# A nanobody against a bacterial antitoxin

Target, a bacterial antitoxin: MQTFTVNEAKTQFDELIDQVQREPILITRHNSVLGVMASGQDYQAMRVFFADRLQRTLTQSAKEARSRGLTEERLKQLMADEH

Starting nanobody, numbered sequentially along the chain: QVQLQESGGGLVQPGGSLRLSCAASGSFLFIVDEGWYRQTPGNQRELVATINFIGRTNYADSLKGRFTISRENAENTVYLQMNSLKPEDTAIYYCKYRIIDLGFQLLEYWGQGTQVTVSS

Structure prediction before any mutation:
């Protein structure tokens, strides 16, 4: 994925716009990522990507919480089974 | 920090296939793109294939249709499927990750290199 510094984006703006039609472009200053420039089509693809990533993260977190809760509760219940 | 683990290389006969993999682990915000490069002794490292985070791929022209890059996002792993291997594909193959770290810095990481040898 191509990267433009702020200065390159300023001085080569027409080239930046052409490249953005092909893929998202990172905008940086001293290797710090300040932003992303994307076409409208690629923006929608980015939205799908991040939504899907969030859904997977939430699903995995819920699965781990349920697994840990069930295991700990069952163990506590078994250990508490004494008159 | 980020660590890369490459695997899947080795010795194969002409016409054979190999699948390289490269898994990333560690602390980062997200992976911008992944790539595969190769190098023969006395030559510069050359591009094989790249894939960005939205799935757009790019391949070296000389590899037309023989190699396929793919990614498993849930495991932060990039693959290179190499088919119809020829002796000229003999090289050390390196994976490369570009990652935005927790401090919003764009960082480059290279794997240790995996030898692929194609010989009769």
């Amino acid at each position: 994925m191509q990267t433009f510094t702020v200065n390159e984006a300023k001085t080569q703006f027409d080239e930046l716009i052409d490249q953005v039609q092909r893929e998202p472009i990172l905008i940086t200053r001293h290797n710090s990522v300040l932003g992303v420039m994307a076409s409208g089509q690629d923006y929608q693809a980015m939205r799908v990507f991040f939504a899907d990533r969030l859904q997977r993260t939430l699903t995995q977190s819920a699965k781990e919480a349920r697994s840990r809760g069930l295991t700990e509760e069952r163990l506590k219940q078994l250990m508490a089974d004494e008159h | 920090q980020v660590q890369l683990q490459e695997s899947g290389g080795g010795l194969v006969q002409p016409g054979g296939s190999l699948r390289l993999s490269c898994a990333a682990s560690g602390s980062f915000l997200f992976i911008v793109d992944e790539g595969w490069y190769r190098q023969t002794p006395g030559n510069q490292r050359e591009l094989v294939a790249t894939i960005n985070f939205i799935g757009r791929t790019n391949y070296a022209d000389s590899l037309k249709g023989r190699f396929t890059i793919s990614r498993e996002n849930a495991e932060n792993t990039v693959y290179l499927q190499m088919n119809s291997l020829k002796p000229e594909d003999t090289a050390i193959y390196y994976c490369k990750y570009r990652i935005i770290d927790l401090g919003f810095q764009l960082l480059e990481y290279w794997g240790q290199g995996t030898q692929v040898t194609v010989s009769s």

All structures and binding outcomes here come from computation, not measurement.

## The loops at the target's strands and helices

Problem. Binder R98 hydrogen-bonds to the backbone of target M1, and binder F104 pairs its backbone with target V33. Is the R98Q, F104T mutant predicted to be a stronger partner than its parent, the starting nanobody?

Solution. Yes, and it becomes the parent. Both bonds survive, T104 adds a hydrogen bond to target S32, and binder L106 now reaches target V33. The new hydroxyl may help, but the changes cannot be credited separately.

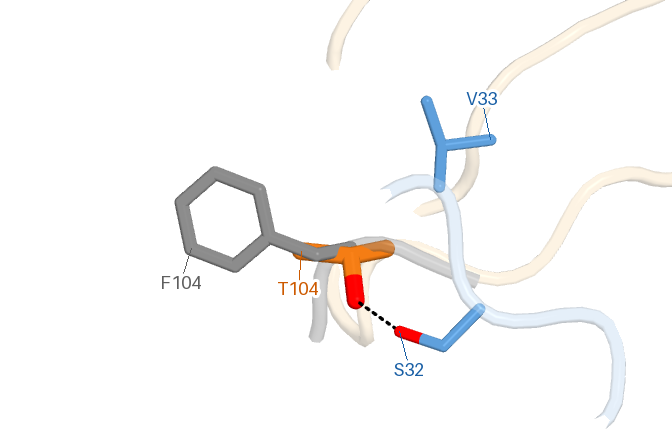
F104T beside target S32 and V33, with the old side chain gray, the new one orange and the target's residues blue. In every panel, a dashed line is a polar contact in that particular model; some don't hold up in repeat predictions, and the text doesn't count them.

Problem. In CDR2, binder F53 lies against target M1, M46, F49 and F50, and I54 against target P24, D42, A45 and M46. What is the expected binding outcome of F53S with I54R?

Solution. Probably much diminished binding, with no reliable pose. A small polar residue and a charged one presumably cannot cover this largely hydrophobic patch.

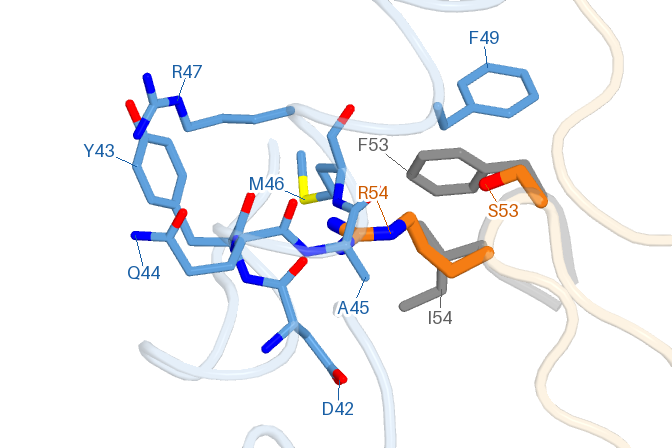
F53S and I54R, laid onto the parent's pose, near target D42, A45, M46 and F49.

Problem. Binder V32 touches target M1 and L26, while binder T104 bonds to target S32 and V33. Is V32P with T104M a predicted gain, loss or neutral?

Solution. A gain, and both changes carry forward. P32 keeps valine's contacts and may stiffen CDR1. M104 retains the backbone pairing and trades the S32 bond for packing against target V33, so that hydroxyl appears dispensable.

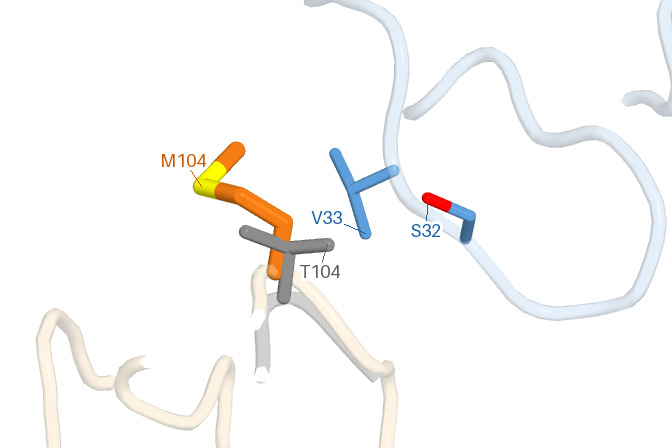
T104M beside target S32 and V33.

Problem. Binder F30 rests on target F49 and F50, whereas binder E34 has no steady target contact. Does F30L with E34M make a stronger predicted partner?

Solution. No, a far weaker one, without a trustworthy pose. Leucine might cover the rings less well, or E34 might support the nanobody's own structure. This mutant cannot tell us which.

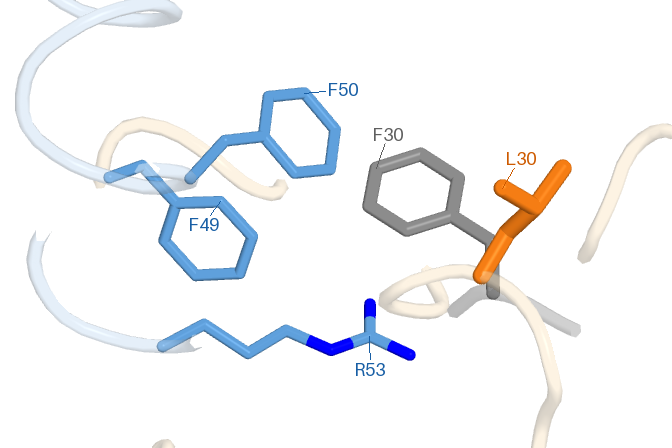
F30L, laid onto the parent's pose, near target F49, F50 and R53.

Problem. Binder N52 grazes target M1, E23 and P24, and binder Q105 sits against target S32. What should we expect from N52S with Q105R?

Solution. Probably diminished binding. S52 only brushes target M1 and R105 only brushes target N31 and S32, although framework N73 gains contact with target F49. Arginine finds no acidic partner, and the looser fit may explain the decline.

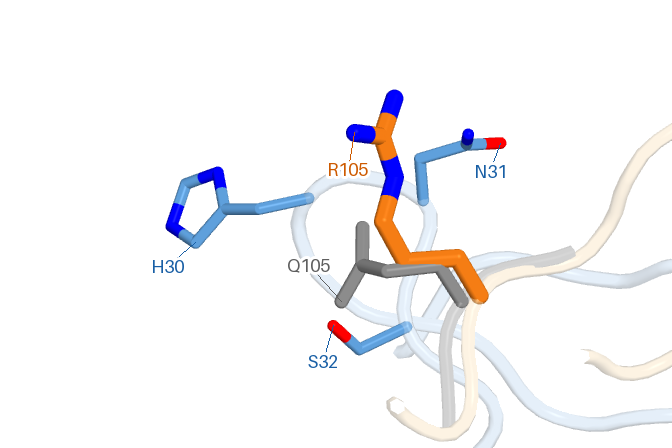
Q105R beside target H30, N31 and S32.

Problem. Binder F30 meets target F49 and F50, and binder P32 meets target M1 and L26. Would you label F30L with P32V a predicted gain, loss or neutral?

Solution. Neutral, so the parent stays. L30 reaches both rings, while V32 touches its partners only lightly. Since leucine is tolerated here, E34M becomes the likelier cause of the earlier collapse.

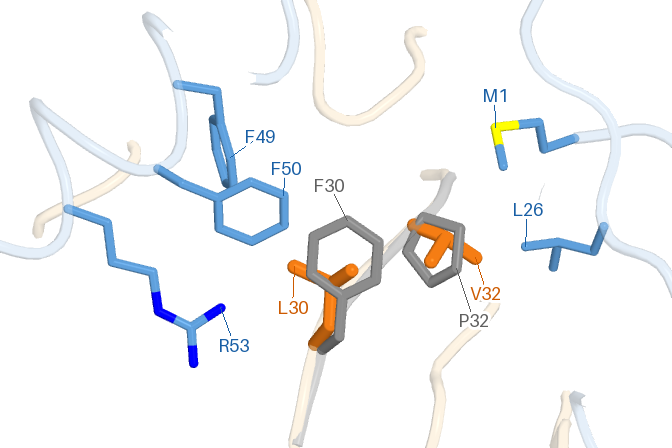
F30L and P32V with target M1, L26, F49, F50 and R53.

## The hydrophobic patch and its borders

Problem. Binder F53 spans target M1, M46, F49 and F50. Binder L106 touches target L26 and V33 and hydrogen-bonds through its backbone to target N31. Is F53L with L106F predicted to bind more strongly?

Solution. No, far more weakly. L53 loses target M46 and F50, and F106 keeps the N31 bonds but exchanges V33 for T3. Binder F30 also leaves target F49. Both changes preserve hydrophobicity, which suggests that shape matters too.

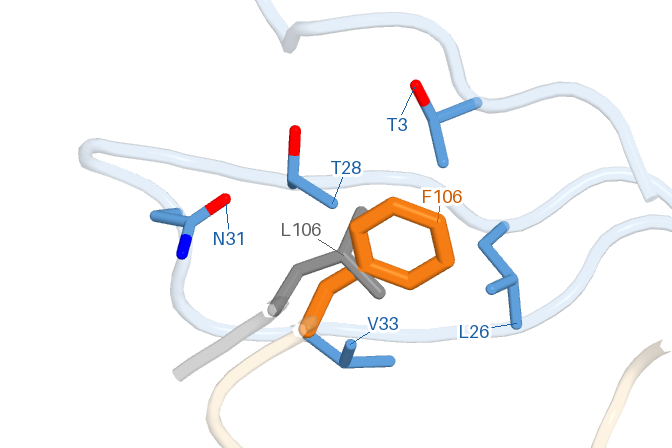
L106F among target T3, L26, T28, N31 and V33.

Problem. Binder F30 contacts target F49 and F50, and binder I54 nestles among target P24, D42, A45 and M46. How is F30Y with I54L expected to fare?

Solution. Binding probably declines. L54 keeps isoleucine's partners, but Y30 shifts from target F49 toward target R53. Binder P32 loses target L26, and binder L106 loses a hydrogen bond to target N31. Despite new contacts elsewhere, the nanobody may sit less comfortably.

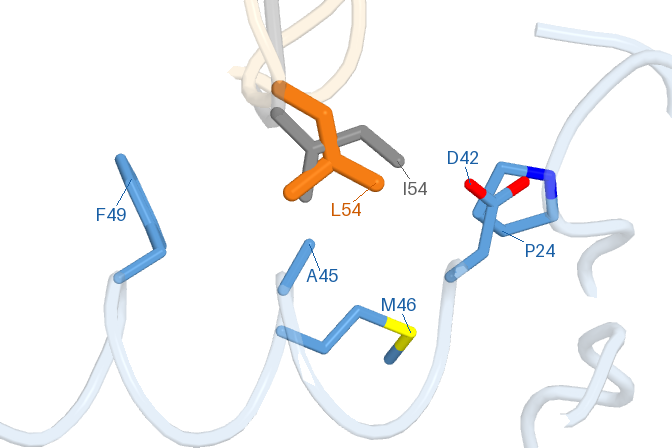
I54L among target P24, D42, A45, M46 and F49.

Problem. The backbone of binder L29 hydrogen-bonds to target R53, and neighboring F30 covers target F49 and F50. Is L29F with F30L a predicted gain, loss or neutral?

Solution. A gain, and this mutant is the new parent. F29 keeps the backbone bond and L30 touches both rings, so the contacts do not explain the improvement. Moving the aromatic side chain may favor a better CDR1 conformation.

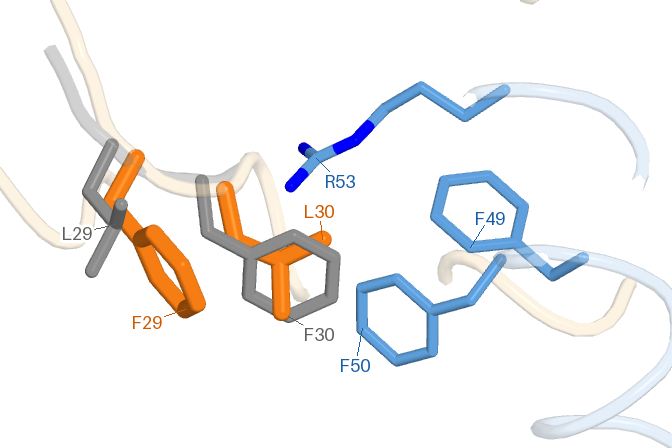
L29F and F30L beside target F49, F50 and R53.

## CDR2 and its neighbors

Problem. Binder F53 covers the hydrophobic patch. Binder R56 forms a salt bridge with target D42, bonds to the backbone of target R22 and touches E23. Does F53V with R56Y give a stronger predicted partner?

Solution. No, a much weaker one. V53 reaches only target F49, which binder L30 loses. Y56 hydrogen-bonds to target D42 and still touches E23, but the salt bridge and R22 bond disappear. Lost packing and lost charge pairing could both contribute.

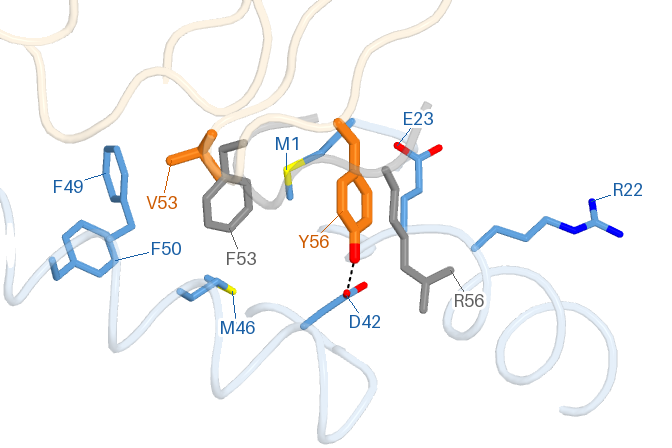
F53V and R56Y with target M1, R22, E23, D42, M46, F49 and F50.

Problem. Binder F53 and I54 both lean on target M46, with F53 extending to the target's phenylalanines and I54 to its P24 and A45. What outcome is expected from F53L with I54S?

Solution. Probably far poorer binding, with no dependable pose. Leucine has already covered less of the patch than phenylalanine, and serine likely strips away more nonpolar surface.

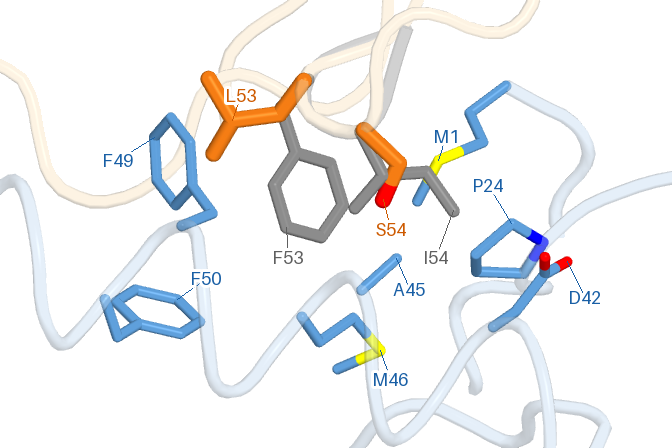
F53L and I54S, laid onto the parent's pose, near target M1, P24, D42, A45, M46, F49 and F50.

Problem. The same binder pair shields target M1, P24, A45, M46, F49 and F50. Is F53Q with I54N a predicted gain, loss or neutral?

Solution. A large loss, and the pose is again uncertain. Amides offer some bulk, but burying them against a surface with few hydrogen-bond partners is probably costly.

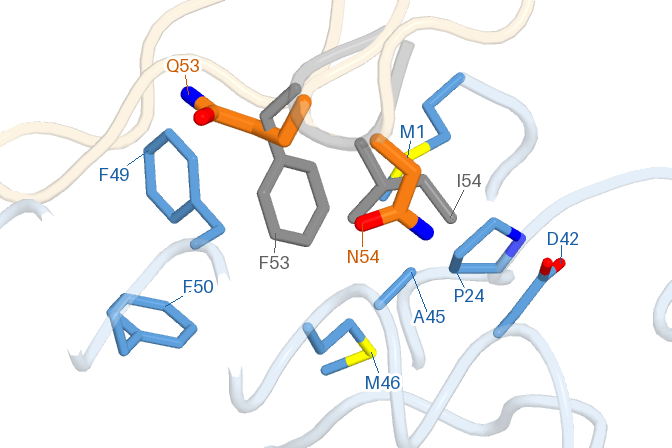
F53Q and I54N, laid onto the parent's pose, near target M1, P24, D42, A45, M46, F49 and F50.

Problem. Binder F29 bonds through its backbone to target R53, and binder I54 fits between target P24, D42, A45 and M46. Is F29Q with I54Y predicted to be the stronger partner?

Solution. No, it is far weaker. Y54 hydrogen-bonds to target D42 and reaches F49 but leaves P24, while binder D61 gains a salt bridge with target R22. Q29 has no steady contact, binder L30 loses both target rings, and binder P32 loses target M1. The bulky tyrosine or the altered CDR1 may tilt the nanobody.

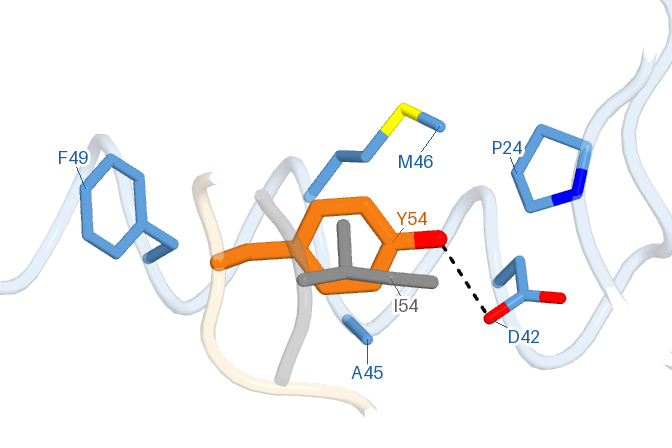
I54Y among target P24, D42, A45, M46 and F49.

## CDR3 and the strand edge

Problem. Binder I100 lies on target L26 and V33, and binder M104 both touches V33 and pairs with its backbone. What is the expected outcome of I100F with M104N?

Solution. Probably much weaker binding, with no convincing pose. The ring may crowd the strands, while asparagine may pack poorly or disfavor the backbone pairing.

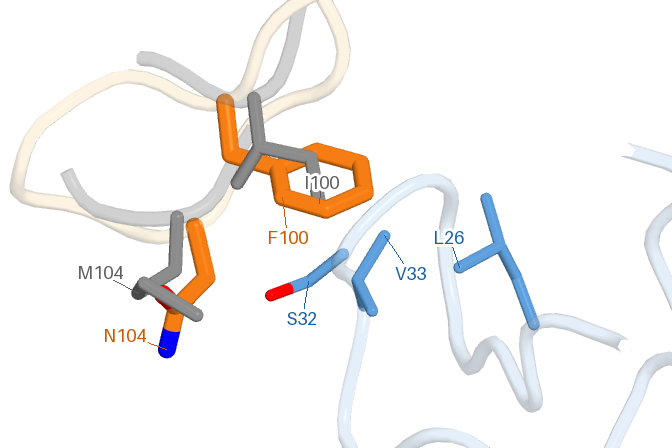
I100F and M104N, laid onto the parent's pose, near target L26, S32 and V33.

Problem. Binder F53 bridges target M1, M46, F49 and F50, and binder Q105 rests on target S32. Is F53A with Q105N a predicted gain, loss or neutral?

Solution. A large loss. A53 merely skims target F49, and N105 skims target N31 and S32. Binder F29 loses its bond to target R53, and binder L30 leaves target F49. The missing ring is the likelier cause, perhaps because it also positions CDR1.

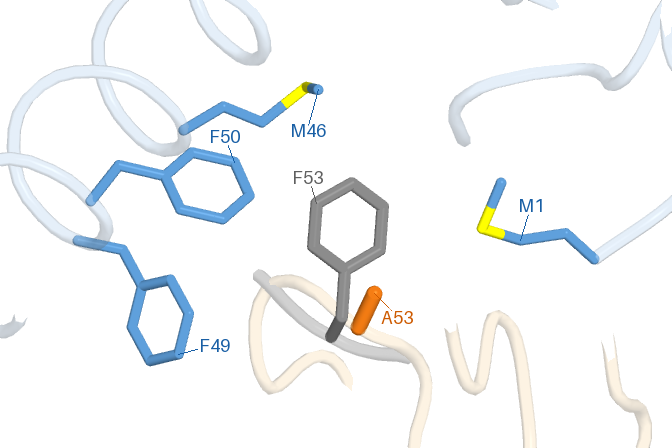
F53A facing target M1, M46, F49 and F50.

Problem. The backbone of binder F29 bonds to target R53, while binder L106 touches target L26 and V33 and bonds to N31. Does F29I with L106M make a stronger predicted partner?

Solution. No, a far weaker one. Both positions keep their backbone bonds, and M106 additionally reaches target T3 and T28. However, binder L30 leaves both target rings and binder P32 leaves target M1. Binder I31 moves onto target F50, suggesting a CDR1 rearrangement that the extra contacts cannot offset.

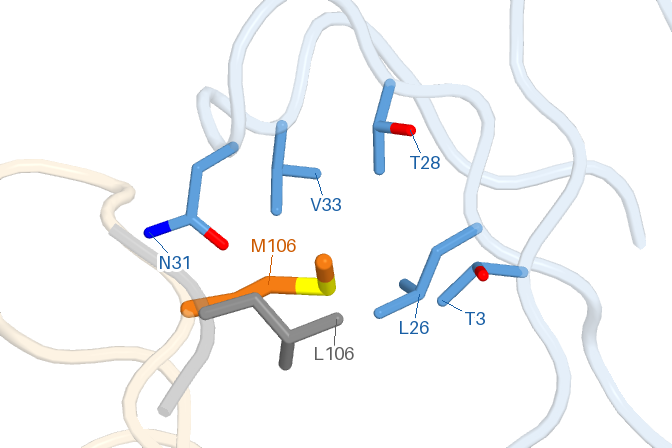
L106M among target T3, L26, T28, N31 and V33.

## The whole interface

The best design is the parent produced by L29F with F30L. It differs from the start by L29F, F30L, V32P, R98Q and F104M, and is predicted to bind far better, with a confidently modelled interface.

Its sequence: QVQLQESGGGLVQPGGSLRLSCAASGSFFLIPDEGWYRQTPGNQRELVATINFIGRTNYADSLKGRFTISRENAENTVYLQMNSLKPEDTAIYYCKYQIIDLGMQLLEYWGQGTQVTVSS

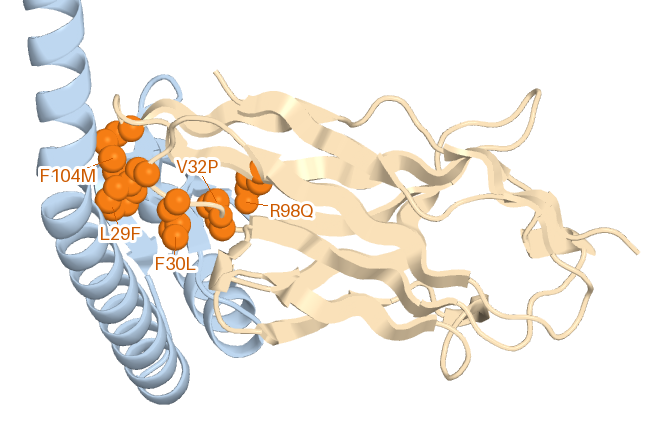
The final complex, with the target pale blue, the binder pale orange and the side chains that differ from the start as orange spheres.

The predictions favor a closely fitted hydrophobic center: binder F53 over target M1, M46, F49 and F50, and I54 against target P24, A45 and M46. Beside them, binder R56 supplies a positive charge for target D42. In CDR1, they favor F29, L30 and P32, with L30 covering the target's phenylalanines. Binder D33 and Q98 hydrogen-bond to the backbone of target M1.

In CDR3, they favor aliphatic side chains at binder 100, 104 and 106 over target L26 and V33, glutamine at 105, and intact backbone bonds to target N31 and V33.

They disfavor smaller or polar residues at binder 53, polar or bulky ones at 54, and anything that draws CDR1 off the target's rings. Binder E34 is best left alone despite having no steady contact. Because every mutant carries paired changes, these preferences for individual positions remain inferences.